Scientist: The target is a DUF3558 domain-containing protein from Nocardia: MGFAIATAMALVGCESSSSEGDMFPSSPLPAAEPSLAASVPQGYDPCKDISAEVLASENLTLRGQADAEADGGVKWRGCRYGRSDGYVVSIRATNLTVEVVRGKQLPEAQEFTIAGRRAISTRQFDGPYIKEACTVDVSMQGGSLEFNLNNPASNRDTGSVDSCELARRLTEKVVPTMPATA

The starting minibinder is: DDDDDDYYDLKMELMELIQKMAKKAKKVFSKNDDKKKEEFNKLIEEYIDKVRDEIENNKKLSDDTKTELINEFMEEIFDLIKRLIYFNPIQ

Predicted structure:
């Protein structure tokens, strides 16, 4: 028998293809598989916004800029801190998200939550020096705040402590002081 | 001055080792081989050992200076690894 052809169904394709998202490409454009924001997160400057009380509690002093870039549009902006005879840490805003870091399946990846923010700790390679470096990424809008900590065993003050234990301790002091909008 | 020259010369040698490591690491990533993760880890371990041995075997530097150099160059190696990993995924 005859069909009432639902010609109104053809309108869905036109509306769903609305060019408003295309006219304002606020979404990150894919450069490869993961979509990275074009710039690092704003709203927290690890060079200026870390409280003196937190830095003093870890005996950390500012050692310089730690800005970096890698191919594929990866960016880091921040500063390096260190303590005498102890660890060195770069604290940087990056356009890498916790989800992108998880997807790299790095050694000893562990996810956790700090002050309502998703976080992940990782190592860079699987080998005999694995305890001497640790990265913690803590979610921000448009990326993460990265703590990249190095602690060779030869450091007299901290060398006996696993780098991820040190990184977790520092992260737990810094992150609660961040603005909620970061 | 002469001690400063030895320190500077050592740092230049260590930078050359790190550049050589980076070049070899890029060749490992160019392979379509299921064993490239293991090869990469072995390469990094080899060069960390070379860098630390060059520092520790230097007879002219104090122990404090050696500790500072190990800290500095381990940081540089791990930062390089991080940049390589995010550009050249290891599976």
């Amino acid at each position: 028998m005859g069909f009432a052809i639902a010609t109104a169904m053809a309108l869905v394709g036109c509306e769903s293809s609305s060019s408003e998202g295309d006219m304002f490409p606020s979404s990150p454009l894919p450069a490869a598989e993961p979509s990275l924001a074009a710039s690092v997160p704003q709203g927290y400057d690890p060079c200026k916004d870390i409280s003196a009380e937190v830095l003093a509690s870890e005996n950390l002093t500012l050692r310089g800029q730690a800005d970096a870039e890698a191919d594929g549009g990866v960016k880091w902006r921040g500063c390096r801190y260190g303590r005498s005879d102890g660890y060195v840490v770069s604290i940087r805003a990056t356009n890498l998200t916790v989800e992108v870091v998880r997807g790299k399946q790095l050694p000893e990846a562990q996810e956790f939550t700090i002050a309502g923010r998703r976080a992940i700790s990782t190592r860079q390679f699987d080998g005999p020096y694995i305890k001497e470096a640790c990265t913690v990424d803590v979610s921000m809008q448009g990326g993460s705040l990265e703590f990249n900590l190095n602690n060779p065993a030869s450091n007299r003050d901290t060398g006996s402590v696993d780098s991820c234990e040190l990184a977790r301790r520092l992260t737990e002091k810094v992150v609660p002081t961040m603005p909620a909008t970061a | 001055d002469d001690d400063d020259d030895d320190y500077y010369d050592l740092k230049m040698e260590l930078m050359e080792l790190i550049q050589k490591m980076a070049k070899k690491a890029k060749k490992v990533f160019s392979k379509n081989d299921d064993k490239k993760k293991e090869e990469f880890n072995k390469l990094i371990e080899e060069y960390i050992d070379k860098v630390r041995d060059e520092i520790e075997n230097n007879k002219k530097l104090s122990d404090d200076t050696k500790t500072e150099l190990i800290n500095e160059f381990m940081e540089e190696i791990f930062d390089l690894i991080k940049r390589l990993i995010y550009f050249n995924p290891i599976q």

All structures and binding outcomes here are predictions from modelling, not measurements.

What does Tyr86→His/Phe87→Val do in the binder's third helix?

Colleague: It scores about level with the start, so neither mutation is kept. Tyr86 lies against the target's Leu96, Val101 and Lys104; the smaller histidine keeps Leu96 and makes a backbone hydrogen bond to Lys104. Valine preserves Phe87's contact with target Asp71 and adds Ala70.

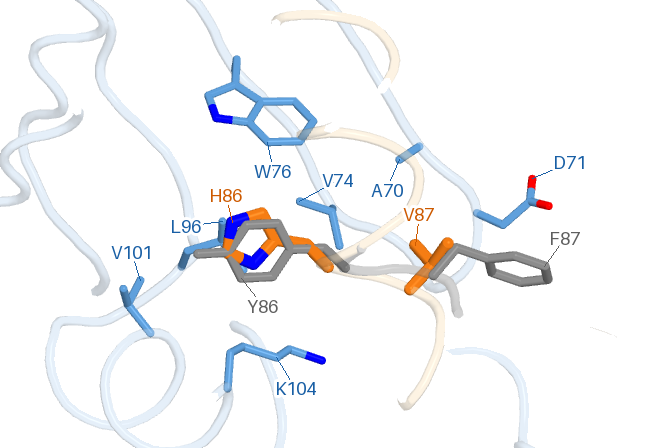
Tyr86→His/Phe87→Val near target Ala70, Asp71, Leu96 and Lys104, with old side chains gray, new ones orange and target residues blue. Each close-up shows one of several predicted models, with close polar atoms joined by dashes; the text goes by what most predictions agree on, which may be fewer bonds.

Scientist: What about Arg52→Pro/Ile85→Val?

Colleague: That scores far below the start and is dropped. Proline loses Arg52's salt bridge to target Glu132 and its contact with Tyr129, and may distort the second helix. Ile85 rests against target Leu106 and Gln124, whereas valine only grazes Leu106. The binder also shifts, and either mutation could be responsible.

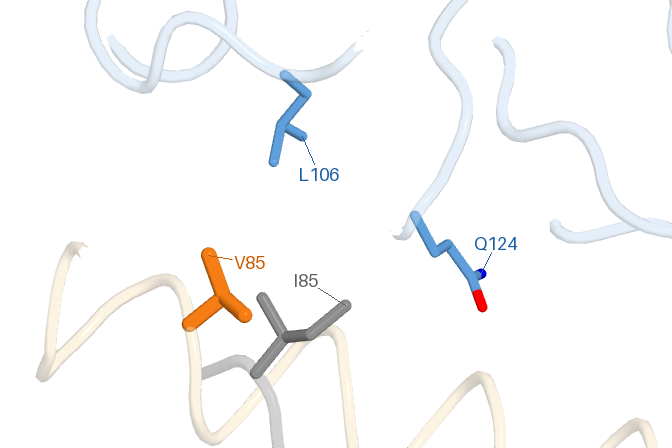
Ile85→Val beside target Leu106 and Gln124.

Scientist: And Pro89→Trp/Ile90→Glu, in the binder's tail?

Colleague: The score is essentially unchanged, so the start stays. Tryptophan, despite its bulk, only brushes target Lys104, as proline does, and neither residue at position 90 holds a contact.

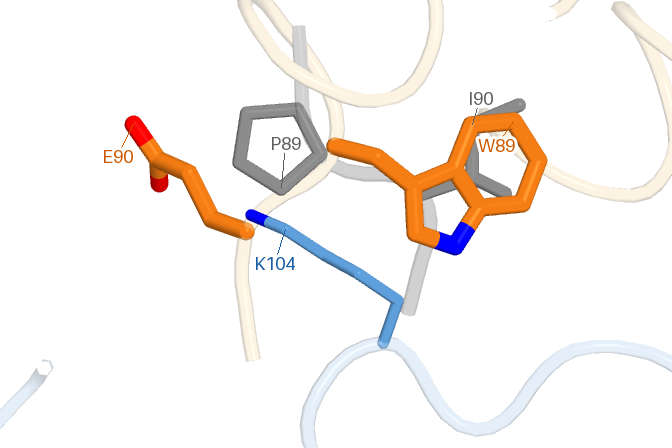
Pro89→Trp/Ile90→Glu with target Lys104.

Scientist: How does Ile44→Val/Phe87→Val fare?

Colleague: It roughly ties with the start and is set aside. Val44 still meets target Phe125, although binder Ile48 loses that ring. Val87 again touches target Ala70 and Asp71, suggesting that this position doesn't need an aromatic side chain.

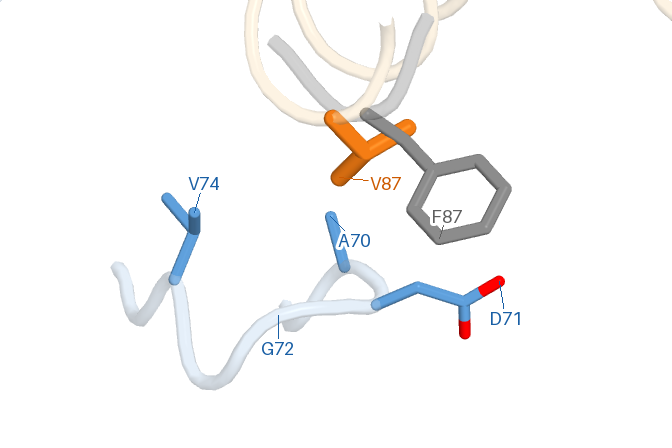
Phe87→Val beside target Ala70, Asp71, Gly72 and Val74.

Scientist: What happens with Phe78→Ser/Gln91→Asn?

Colleague: This variant scores above the start and becomes the best design so far. Phe78 sits against target Phe125 and Ala133; serine instead hydrogen-bonds to target Gln124 and Asn148. The binder resettles, bringing its Ile81 against target Phe125 and its Ile85 against target Lys104. A small hydroxyl plausibly suits those target amides, and position 91 has no lasting contact either way, but the serine isn't tested alone.

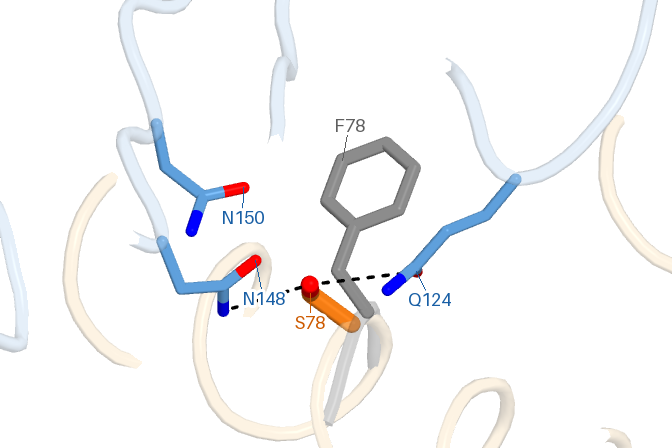
Phe78→Ser near target Gln124, Asn148 and Asn150, with the old binder laid onto the new pose.

Scientist: What does Asn32→Ser/Glu38→Pro do from there?

Colleague: It scores much like the best design so far and isn't kept. The pose moves, but neither the loop position 32 nor the helical position 38 steadily engages the target, before or after.

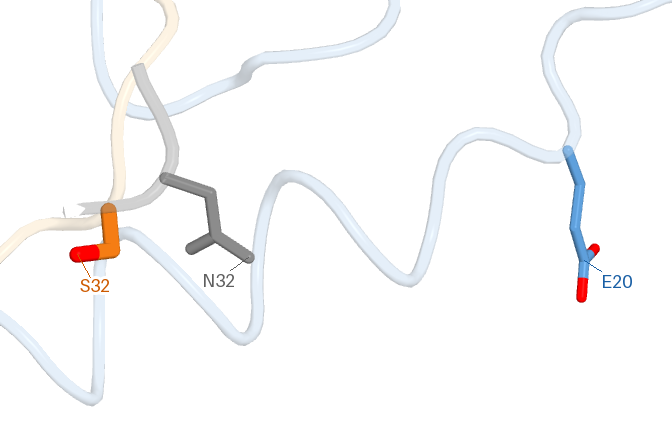
Asn32→Ser shown with target Glu20.

Scientist: And Lys23→Leu/Lys82→Gln?

Colleague: The pair scores above the best design so far, and both carry forward. Lys82 has a salt bridge to target Glu146 and a hydrogen bond to Thr135. Glutamine stays against target Trp76 and hydrogen-bonds to Arg92 and Glu146. An amide both donates and accepts hydrogen bonds, so it may fit between opposite charges better than lysine does. The pose adjusts, and binder Asp79 gains a salt bridge to target Arg80. Position 23 has no stable contact, though it could contribute indirectly.

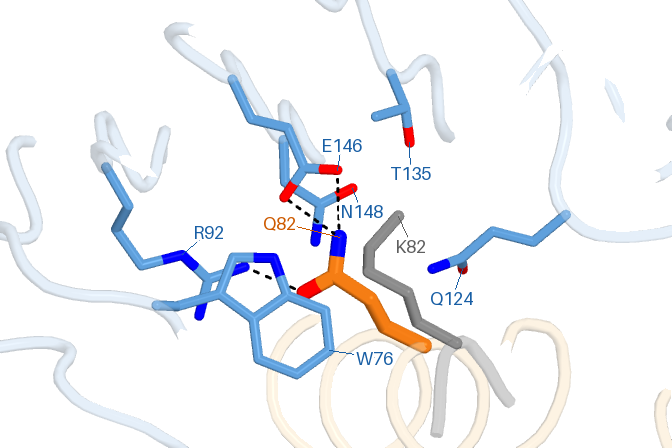
Lys82→Gln among target Trp76, Arg92, Thr135 and Glu146.

Scientist: What comes of Lys37→Arg/Glu75→Arg?

Colleague: The score hardly moves, and neither is retained. Arg37 keeps lysine's hydrogen bond to the backbone of target Gln105. Arg75 loses glutamate's contact with target Val88 and replaces its salt bridge to Arg80 with neighbouring positive charges. The contacts don't explain why that is tolerated.

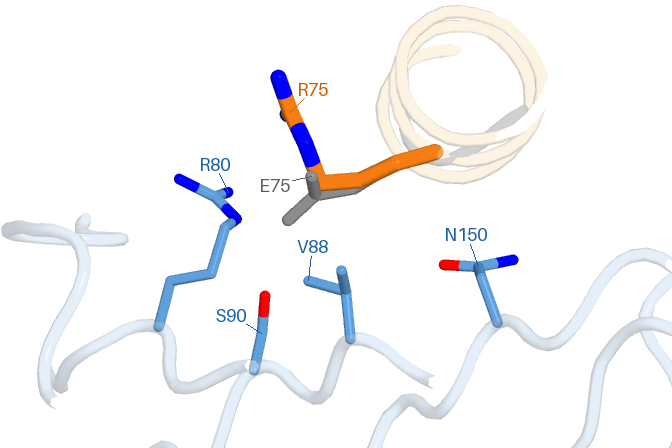
Glu75→Arg near target Arg80, Val88, Ser90 and Asn150.

Scientist: How about Lys26→Glu/Asn41→Asp?

Colleague: It comes out even with the best design so far, which stands. Position 26 stays off the interface. Asp41 retains asparagine's hydrogen bond to the backbone of target Asp126, while putting a negative charge near that acidic residue.

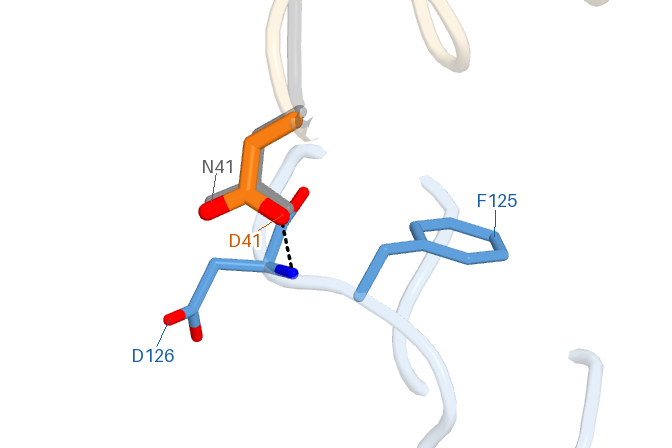
Asn41→Asp beside target Phe125 and Asp126.

Scientist: And Lys26→Ile/Lys37→Glu?

Colleague: That scores about the same and is left behind. Ile26 finds no steady partner, and Glu37 loses the hydrogen bond to the backbone of target Gln105. In the shifted pose, binder Ile85 gains a backbone hydrogen bond to target Lys104, which might compensate.

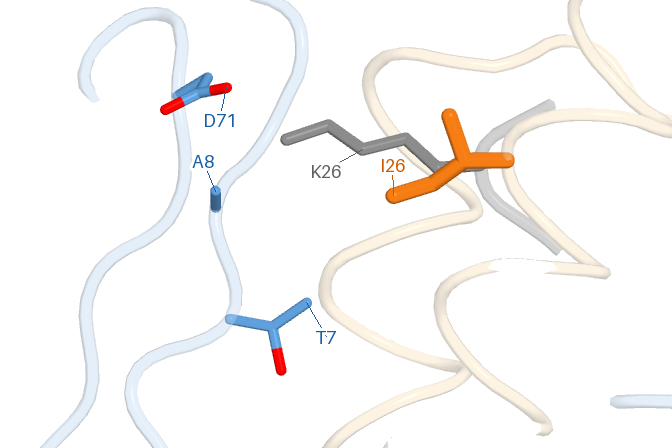
Lys26→Ile shown with target Thr7, Ala8 and Asp71.

Scientist: What does Met74→Ala/Phe87→Thr do?

Colleague: It scores above the best design so far and takes its place. Alanine keeps methionine's contact with target Pro152 and adds Asn150. Threonine keeps target Asp71 while exchanging Gly72 for Ala70. Elsewhere, binder Ile85 gains the backbone bond to target Lys104, though binder Asp79 loses its bridge to target Arg80. Smaller side chains may let the third helix seat more comfortably, but their separate effects are unknown.

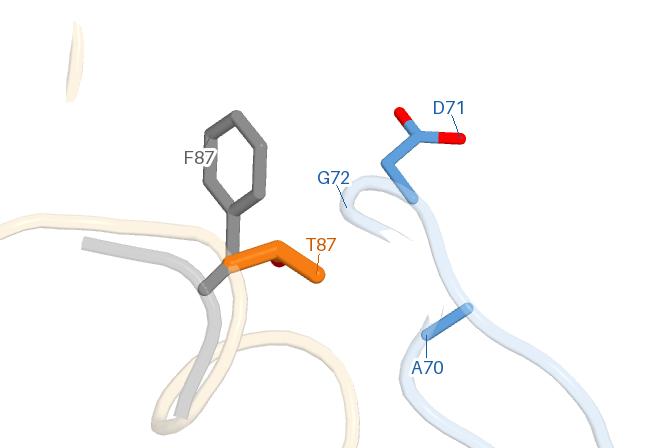
Phe87→Thr beside target Ala70, Asp71 and Gly72.

Scientist: How does Asp1→Ser/Thr67→Ile compare?

Colleague: It scores on a par with the best design so far, so neither stays. Position 1 has no regular target partner. Thr67 only skims target Ser154 and Asn155, while isoleucine leans against Arg156, with no evident benefit.

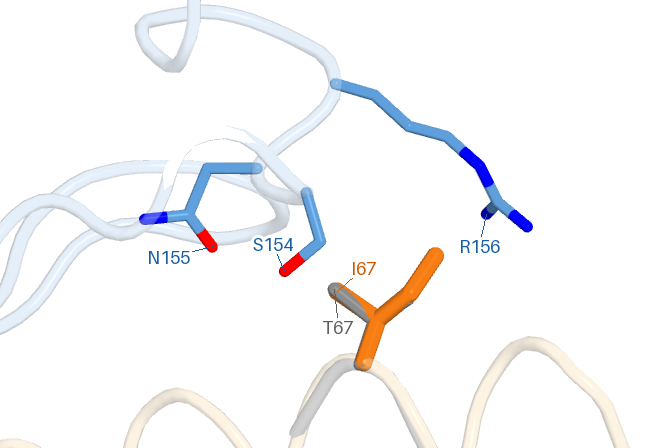
Thr67→Ile near target Ser154, Asn155 and Arg156, with the old binder laid onto the new pose.

Scientist: What about Glu75→Leu/Ile85→Val?

Colleague: This one scores below the best design so far and is discarded. Leucine keeps glutamate's contact with target Val88 and adds Arg80. Valine retains target Leu106 and the backbone bond to Lys104, but loses isoleucine's packing against Lys104 and Gln124. Both variants containing Val85 fall back, which suggests that isoleucine's extra reach matters, although each carries another mutation.

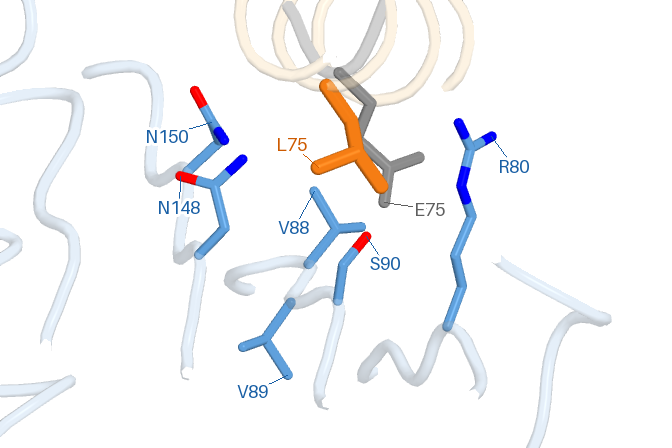
Glu75→Leu among target Arg80, Val88, Ser90 and Asn150.

Scientist: And Asn41→Asp/Thr67→Ile together?

Colleague: There is no real change in score, and they aren't adopted. Asp41 keeps the bond to the backbone of target Asp126 and adds contact with Phe125, while Ile67 again reaches target Arg156. Repulsion from Asp126 may offset the added packing.

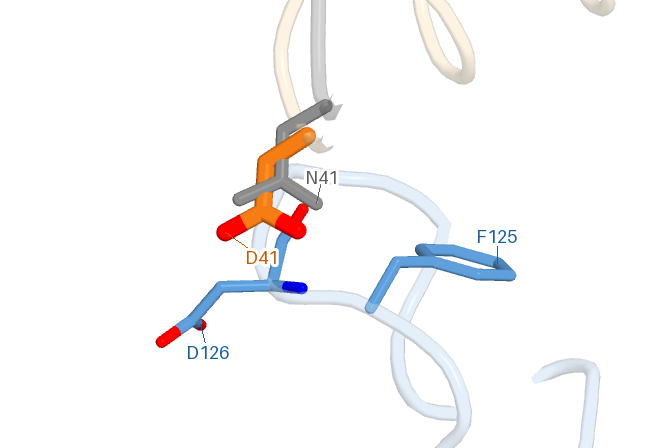
Asn41→Asp with target Phe125 and Asp126.

Scientist: What happens with Asp3→Glu/Asn41→Asp?

Colleague: It scores about level too, and isn't kept. Neither acid at position 3 engages the target. Asp41 again adds target Phe125 and holds the backbone of Asp126, close to its like charge.

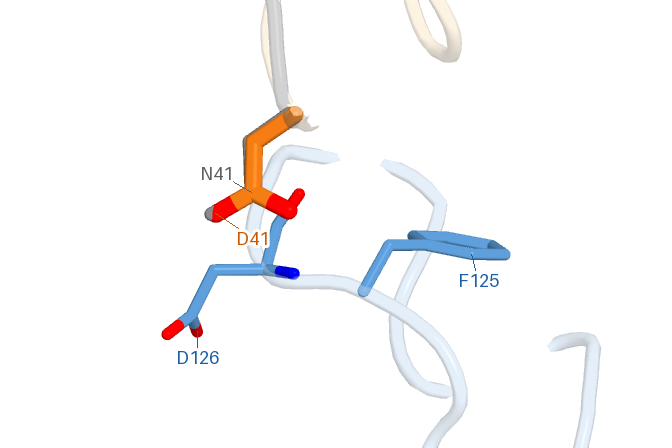
Asn41→Asp next to target Phe125 and Asp126.

Scientist: Which design is best overall?

Colleague: The one carrying Lys23→Leu/Met74→Ala/Phe78→Ser/Lys82→Gln/Phe87→Thr/Gln91→Asn. It scores far above the start, and its interface is predicted with confidence.

Its sequence is: DDDDDDYYDLKMELMELIQKMALKAKKVFSKNDDKKKEEFNKLIEEYIDKVRDEIENNKKLSDDTKTELINEFAEEISDLIQRLIYTNPIN

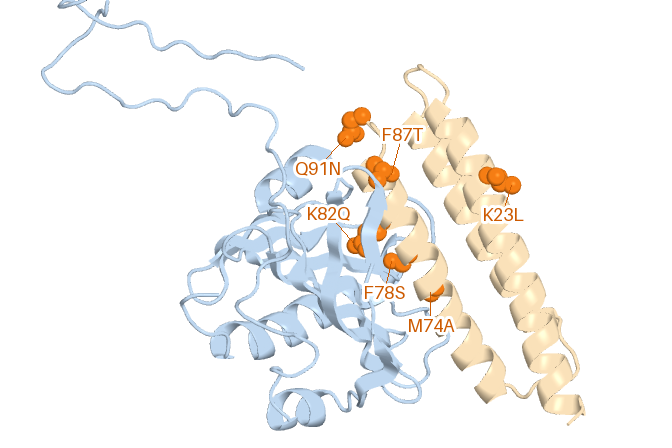
The final complex, with the target pale blue, the binder pale orange and side chains that differ from the start as orange spheres.

Scientist: So what does this target want from a binder?

Colleague: The predictions favor a third helix with small or neutral polar side chains at several contact points. That means alanine at 74 against target Asn150 and Pro152, serine at 78 bonding to target Gln124 and Asn148, glutamine at 82 between target Arg92 and Glu146, and threonine at 87 beside target Ala70 and Asp71. Each arrives with another mutation, so these preferences are inferences.

Around them, the favored design keeps larger side chains for packing: Ile81 on target Phe125, Ile85 on target Leu106 and Gln124, and Tyr86 on target Leu96 and Val101, though histidine seems tolerated at 86. Binder Asp79 pairs with target Arg92. From the second helix, Ile44 meets target Phe125, Ile48 and Asp49 engage target Tyr129, and Arg52 forms a salt bridge with target Glu132.

The predictions argue against proline in place of Arg52 and against shortening Ile85, with the blame unresolved. Variants that add hydrophobic bulk at binder positions 67 or 89, or alter the charge at 26, 37 or 41, bring no clear gain in predicted binding.